An exposed β-strand asks two things of a binder: a partner for its backbone hydrogen bonds, and side chains suited to the surface around it. At this site on aldose 1-epimerase from Micrococcaceae, that surface mixed small hydrophobic residues with charged ones. Every structure and binding outcome here was computed, and none was measured.

Target: MTDATDSSAWVHTVRGPTGTAVVAPRGAALLSFTTPSGEHLVLATESDGRRADCSGAVLAPWTNRIRDGRYDFQGKTHTLPLTEPERGAAVHGLVLGALWTRDRSASSSSRLVLRHELAPSPGYPHRLNLACSYEVTDAGLTVTVTARNCGRDSAPYAVGGHPYLIPPSSPEAAGRPGRVDLWRLEVPAGTCLVTDSDRLLPLGSAPVDGSAEDFRAGRSLRGARHDVALGDLARDSTGCFSCRLTGDDGRATVMNCGQGVRWIQVYTDDQGAEGATRRAVAVEPMSAPADAFNSEQDLTVLAPGEEHRLWWRIGQESD

Starting 63-residue minibinder: VEEVDKTEEELRWKDILDLAGFTIDSFDELEWTFFKKDGKKYVLAIILDINGNLHEFLYKLKN

Structure prediction before any mutation:
Amino acid sequence: MTDATDSSAWVHTVRGPTGTAVVAPRGAALLSFTTPSGEHLVLATESDGRRADCSGAVLAPWTNRIRDGRYDFQGKTHTLPLTEPERGAAVHGLVLGALWTRDRSASSSSRLVLRHELAPSPGYPHRLNLACSYEVTDAGLTVTVTARNCGRDSAPYAVGGHPYLIPPSSPEAAGRPGRVDLWRLEVPAGTCLVTDSDRLLPLGSAPVDGSAEDFRAGRSLRGARHDVALGDLARDSTGCFSCRLTGDDGRATVMNCGQGVRWIQVYTDDQGAEGATRRAVAVEPMSAPADAFNSEQDLTVLAPGEEHRLWWRIGQESD
Amino acid sequence: VEEVDKTEEELRWKDILDLAGFTIDSFDELEWTFFKKDGKKYVLAIILDINGNLHEFLYKLKN
Repeated sequence: MTDATDSSAWVHTVRGPTGTAVVAPRGAALLSFTTPSGEHLVLATESDGRRADCSGAVLAPWTNRIRDGRYDFQGKTHTLPLTEPERGAAVHGLVLGALWTRDRSASSSSRLVLRHELAPSPGYPHRLNLACSYEVTDAGLTVTVTARNCGRDSAPYAVGGHPYLIPPSSPEAAGRPGRVDLWRLEVPAGTCLVTDSDRLLPLGSAPVDGSAEDFRAGRSLRGARHDVALGDLARDSTGCFSCRLTGDDGRATVMNCGQGVRWIQVYTDDQGAEGATRRAVAVEPMSAPADAFNSEQDLTVLAPGEEHRLWWRIGQESD
Repeated sequence: VEEVDKTEEELRWKDILDLAGFTIDSFDELEWTFFKKDGKKYVLAIILDINGNLHEFLYKLKN
């Protein structure tokens, strides 16, 4: 006798002119994005869509760490489960393990819309309707996350993604350990968030000038270890900016980010089992940085009925 | 019933595509369900191909 609810998993394709994405409803997670020539632009996750992990997933209603899993909001103190107890932190929101539902009426072969209702809980007593769309067009794979506050009180909110980028890579090369050392990263950020070494919680901000976190003109990742939030993004006339991850053959994966992306976390995949690290660079578009529920830095407060939208796009650099 | 030299914990969605002869470019949806019968573990995979046809595959897993 099968237990289909506990044992079932799904993936869907989203395909268009610039390639094919594979998406898991659990976590609304991007598992794969390949160009028409078959080259990978993101780390092909080993996730089967059943386990919670952050690779490619939507991060909401906060990104990165909340100190002690505790915050005050509008005169009340709230306590969240410590998902990283060794650092005393609640990390990456409440939807990493959530099973999102495909909205068939809003979906097509080139567009997948996933929806999730985040129900009130003791540490976050707010109701949010979340949607995540994946769309593949001539411009690349666009990921859009929307939230609507369906409760009666204002809600604190931050949102992001956790894509692991690789330069355009053949199936044989994609995901090989240590390849981060061959790559260059460009992020047009003038500020980095300084964290303590033990808890990785914010101590303040510093200019990137003259530091190892200055990616504005591109920077080799050879021998470099990063887990840093970068802000003060230099934007074009539309309010958008781009990050570039360039391989040793000079080709690049590009992430275009919308106005609402105020921080980019860069993580060089340095944690994990021996021989399974430095395979990709996490380039995490975020509306707010670590501990924003306490610092209020770039924090969104959603009034009842209010919506928030964040988008980013992954593609290959055009010739 | 075709046997697979992988446990439930080892099996990945890409392995199912490979076993069934599909690529990322040839399917629209993959669903898989693990179940146990007579002490043995199985996976039932249902693949919707790009032409709208459904395919079913049953594999016996390593315990």

The binder's first strand paired with the target's A9, V11 and T13, while binder W13, on a helix, lay against target V22, L31 and S32. All substitutions were in the binder, and each design was compared with its parent, the best design up to that point.

## Design 1

D25T/E31D/T33E left the binder weaker in the prediction. On the binder's strand, T33 had touched target A4 and hydrogen-bonded to S8, whereas glutamate found no steady partner, a possible cause. D31 still met target W10, and loop residue T25 gained a backbone hydrogen bond to target R15.

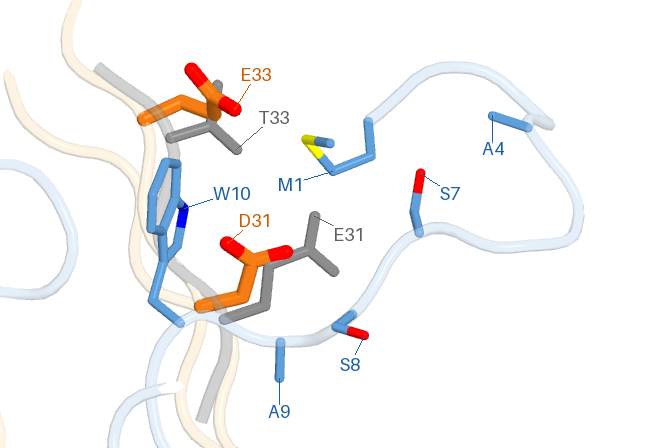
T33E and E31D near target A4, S8 and W10, with old side chains gray, new ones orange and target residues blue. Each close-up shows one of several predicted models, with close polar atoms joined by dashes; some don't hold up in repeat predictions, and the text doesn't count them.

## Design 2

Adding D28F/E29M was predicted to make binding far weaker. Phenylalanine kept the strand's backbone bonds to target T13 but exchanged a salt bridge with R15 for contact with S109. M29 still lay against target H12. Replacing neighbouring acids with hydrophobic groups may have suited this arginine-flanked surface poorly.

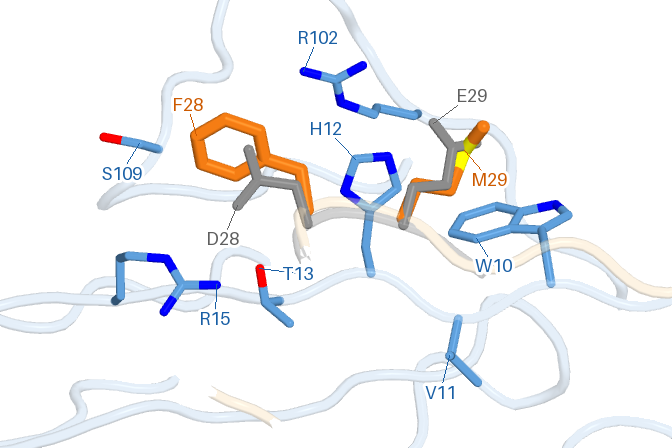
D28F and E29M with target H12, T13, R15 and S109.

## Design 3

The computed affinity of K14M/F34Q was an improvement, and it became the parent. On the strand, Q34 hydrogen-bonded to target R50, which phenylalanine had simply rested against. Helix position 14 only grazed the target before and after. Binder W13 also gained a hydrogen bond to target T45's backbone, and binder E29 a salt bridge to R102. These polar gains may have helped.

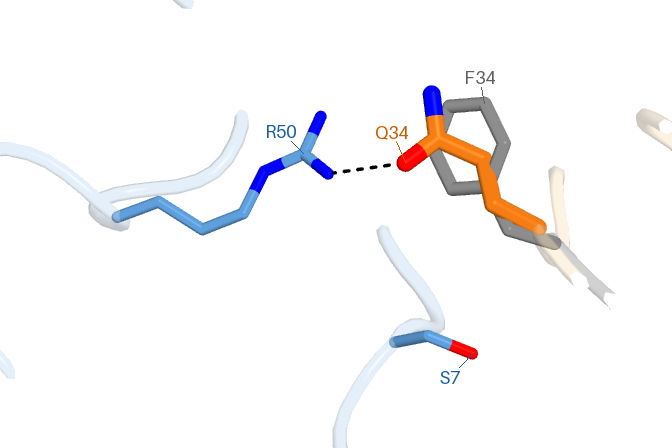
F34Q with target S7 and R50.

## Design 4

With R12G/D25N/W32M in place, predicted binding stayed about level, and the parent was kept. Glycine gave up a loop salt bridge to target E46, while position 25 remained peripheral. M32 kept its pairing with target A9 but lost tryptophan's reach to W10 and V11. These losses were apparently tolerable or offset.

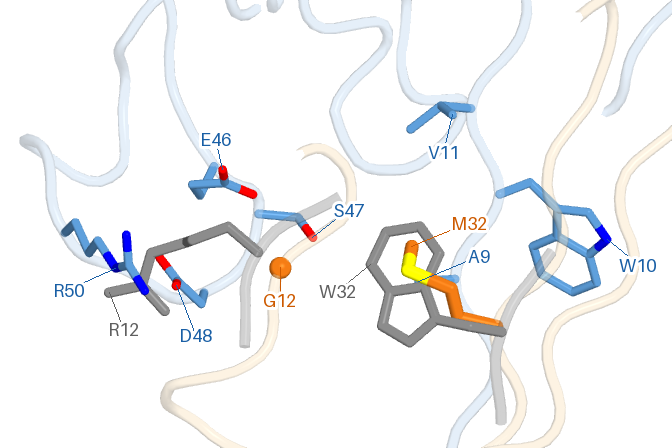
W32M and R12G with target A9, W10, V11 and E46.

## Design 5

W13M/S26D/L30T left a far weaker predicted binder that could not be placed reliably on the target. Binder W13 had covered target V11, V22, L31 and S32, and binder L30 had also touched V11, whereas S26 was marginal. Shrinking both hydrophobic side chains plausibly undermined this patch.

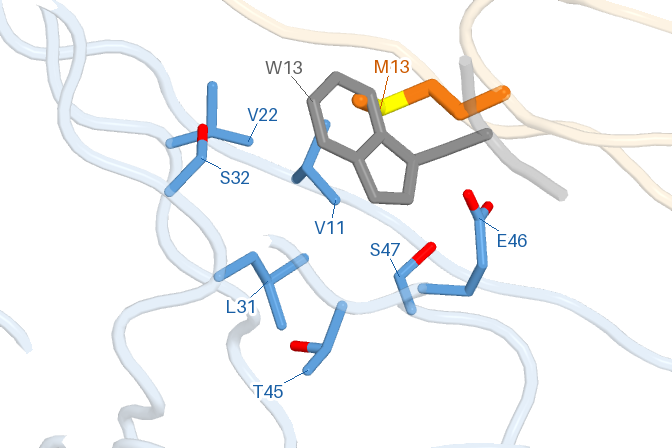
W13M with target V11, V22, L31 and S32.

## Design 6

Adding L11K/W13S/D28S was expected to weaken binding greatly, and the binding mode became uncertain. Binder L11 had lacked a steady partner. Serine, however, could hardly replace W13's broad hydrophobic face, and it lacked the charge with which D28 had engaged target R15.

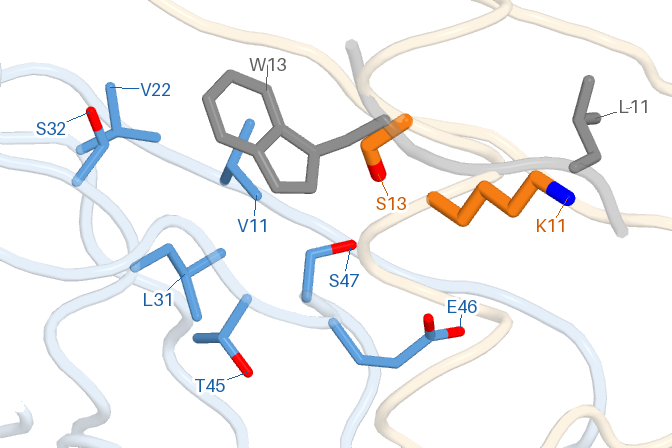
W13S and L11K overlaid on the parent's pose, near target V11, V22 and L31.

## Design 7

Modelled affinity declined steeply for R12L/E29D/L30E, with no dependable arrangement of the complex. The binder's R12 and E29 had formed salt bridges with target E46 and R102, respectively. Since losing R12 had been tolerated in design 4, likelier causes were the shorter acid at 29 or a charge replacing L30 beside hydrophobic target V11.

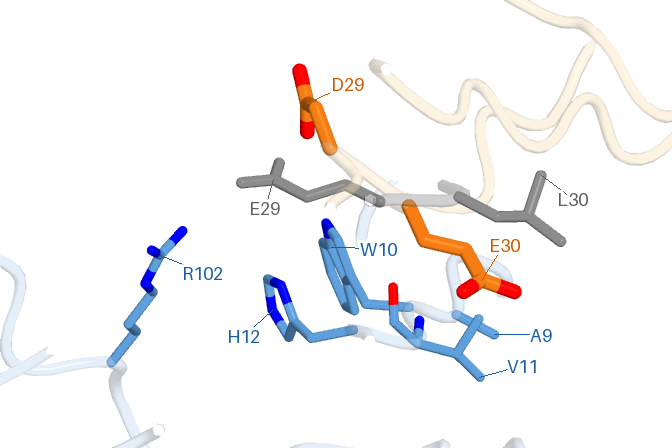
L30E and E29D overlaid on the parent's pose, near target V11, H12 and R102.

## Design 8

With L11F/R12G/E31K in place, predicted binding rose, giving a new parent. F11 had no steady target contact, G12 lost the bridge to target E46, and K31 lay against target W10 as glutamate had. Elsewhere, binder M14 gained contact with target T45 and a backbone hydrogen bond to E46, and binder I24 reached T34. A better-seated helix may explain the gain, though no substitution could be credited alone.

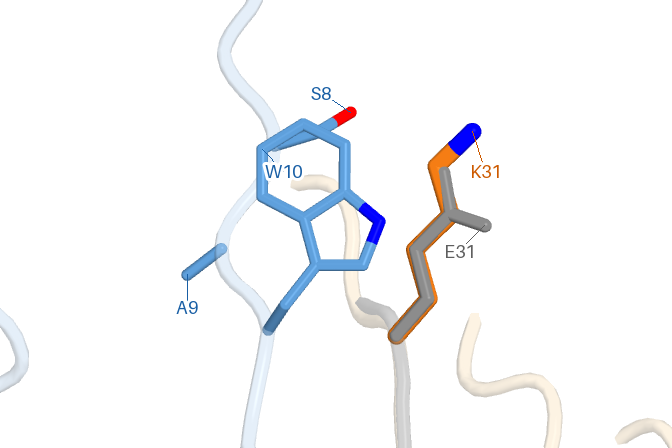
E31K with target S8, A9 and W10.

## Design 9

E2I/E8P/W32M left the binder weaker by prediction. Binder positions 2 and 8 had no steady target contacts before or after. M32 again lost target W10 and V11, and binder L30's side chain also left V11. Because W32M had been tolerated in design 4, its cost may have depended on the accompanying residues.

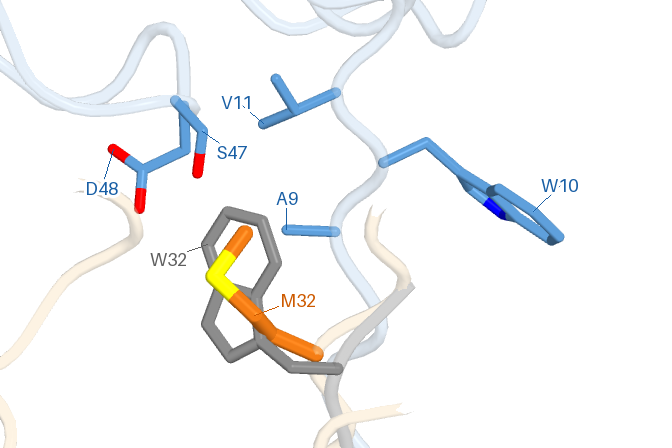
W32M with target A9, W10 and V11.

## Design 10

Adding W13R/M14W/T33L made modelled binding far weaker and left the binder's position unresolved. Arginine put a charge where W13 had covered the target's hydrophobic patch. A bulky ring replaced M14 beside target A44, T45 and E46, and leucine lacked the hydroxyl that had bonded to target S8. Any of these could have contributed.

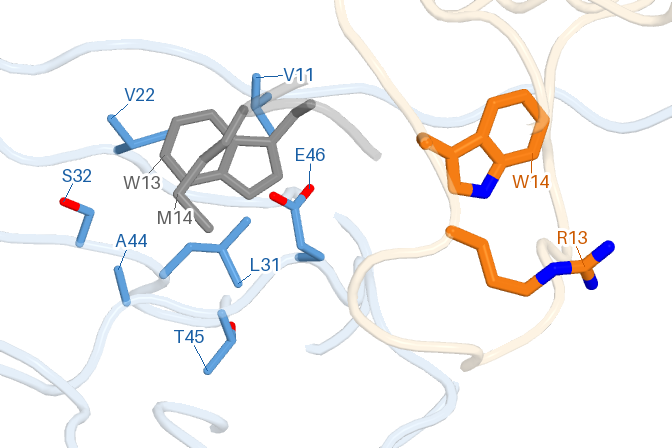
W13R and M14W overlaid on the parent's pose, near target V22, L31, A44 and T45.

## Design 11

Predicted affinity for Q34R/F35Y/I50E showed no real departure from the parent, which was kept. R34 preserved the strand pairing with target S7 and added contact with D48, including a hydrogen bond to its backbone. Binder positions 35 and 50 stayed at the fringe. Binder D25 lost a salt bridge to target R15, perhaps cancelling any gain.

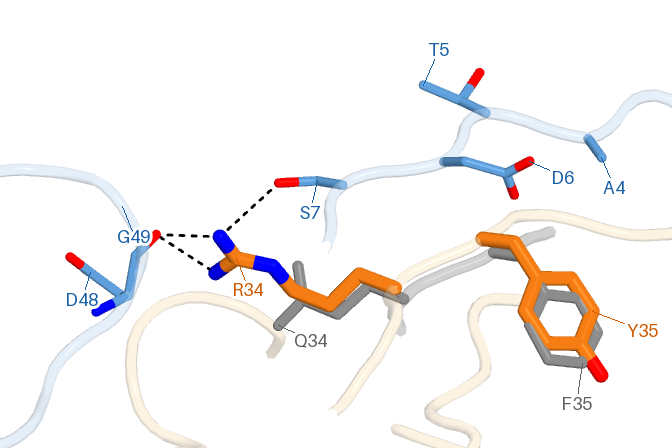
Q34R and F35Y with target A4, T5, S7 and D48.

## Design 12

With M14R/K31F/W32E in place, computed binding fell. R14 formed a salt bridge with target E46 but lost M14's contact with T45, while F31 touched target S8 as well as W10. E32 kept the backbone pairing but no longer reached target W10 or V11. An acid was probably a poor replacement for an aromatic ring on this surface.

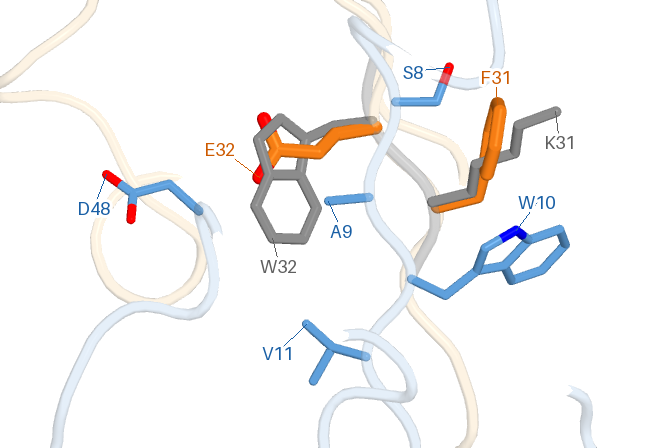
W32E and K31F with target S8, A9, W10 and V11.

## Design 13

M14R/D15H/D28N left an about equally good predicted binder, so the parent stayed. R14 again bridged to target E46, and H15 removed a like charge near that residue. N28 kept the backbone bonds to target T13 but lost the R15 salt bridge. Gains and losses may have balanced, and losing that bridge seemed insufficient by itself to explain design 2.

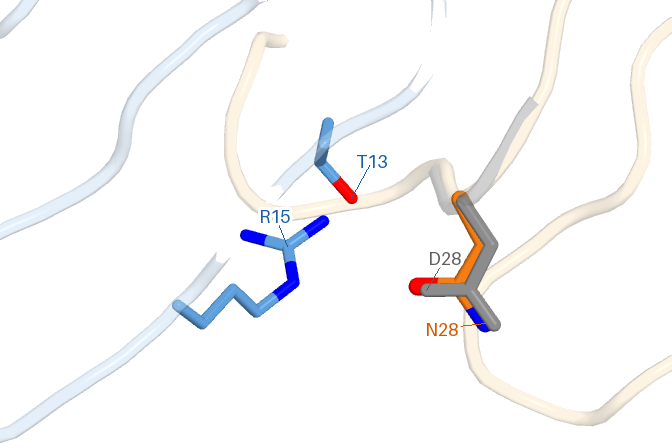
D28N with target T13 and R15.

## Design 14

Adding K31D/W32I/I50V was predicted to make binding much weaker. D31 only brushed target W10, and I32 met D48 and R50 instead of the side chains of A9, W10 and V11. V50 remained peripheral. Binder W13 lost target V11 and binder M14 lost T45, suggesting a shifted interface that new polar contacts with target D48, R50 and R51 did not make up for.

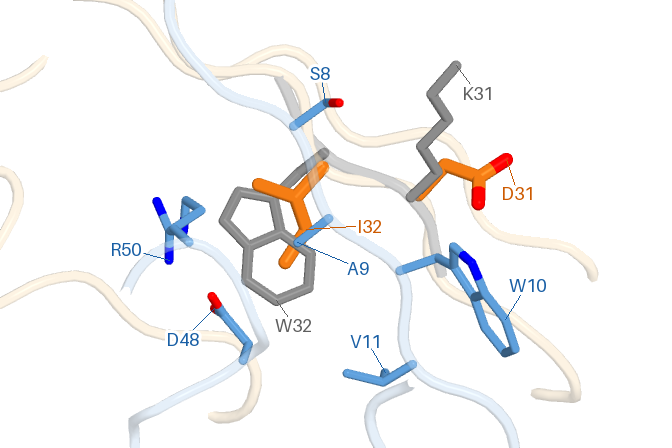
W32I and K31D with target W10, V11, D48 and R50.

## Design 15

Computed affinity improved with D25N/L30M/Q34F, which became the parent. N25 kept a hydrogen bond to target T20 while giving up the R15 salt bridge, and M30 held target V11 as leucine had. The restored F34 added side-chain contact with target S7. Closer packing along the strand may have helped, but the contacts did not fully explain the gain.

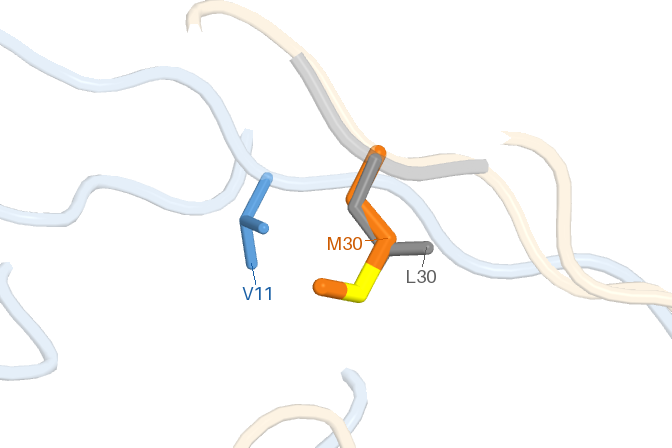
L30M with target V11.

## Design 16

With W13H/W32M in place, predicted binding fell sharply. Histidine hydrogen-bonded to target E46 and still touched V11 and L31, but lost V22, S32 and the bond to T45's backbone. M32 again lost target W10 and V11. Binder M30 also lost side-chain contact with V11, and binder F34 its pairing with S7. Removing both large rings probably loosened helix and strand together.

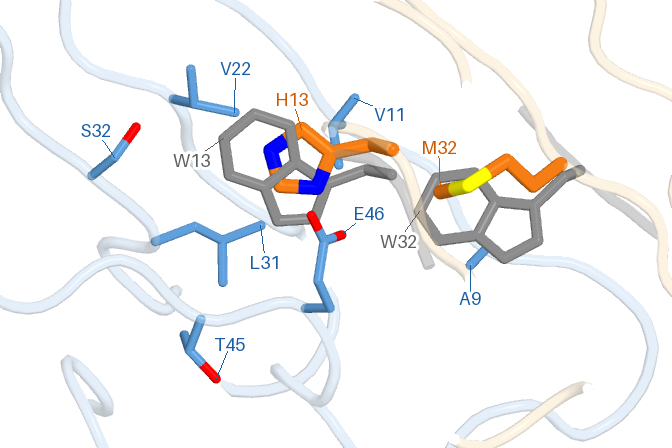
W13H and W32M with target V11, V22, L31, S32 and E46.

## The resulting binder

Design 15 was the best overall, with a confidently modelled interface and far better predicted binding than the start. It carried L11F/R12G/K14M/D25N/L30M/E31K, with position 34 back at phenylalanine.

Final sequence: VEEVDKTEEEFGWMDILDLAGFTINSFDEMKWTFFKKDGKKYVLAIILDINGNLHEFLYKLKN

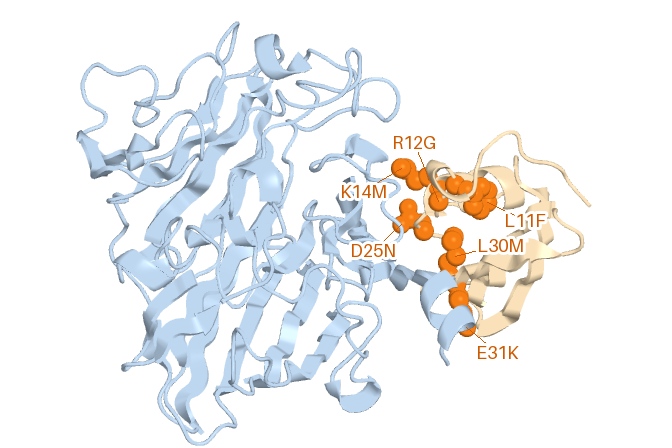
The final complex, with the target pale blue, the binder pale orange and side chains differing from the start shown as orange spheres.

The predictions favored a binder strand paired through positions 28, 30, 32 and 34 with target T13, V11, A9 and S7, backed by hydrophobic cover around target V11 and V22. Tryptophan was preferred at binder position 13: every design replacing it fared far worse, although each carried other substitutions. Position 32 also favored tryptophan, with methionine tolerated in only one setting, and position 30 favored leucine or methionine. Binder I24 and F27 extended this cover but were never varied.

Around that core, the best models had binder M14 against target A44 to E46, K31 along W10, T33 bonded to S8, and the acids D28 and E29 facing R15 and R102. Positions 14 and 34 accepted varied chemistry, and the salt bridges from 12, 25 and 28 could each be lost in some combination. On these predictions, the changes to avoid were small or charged residues at 13, polar residues at 30, acids at 32 or 33, aspartate at 31, and hydrophobic replacement of both 28 and 29.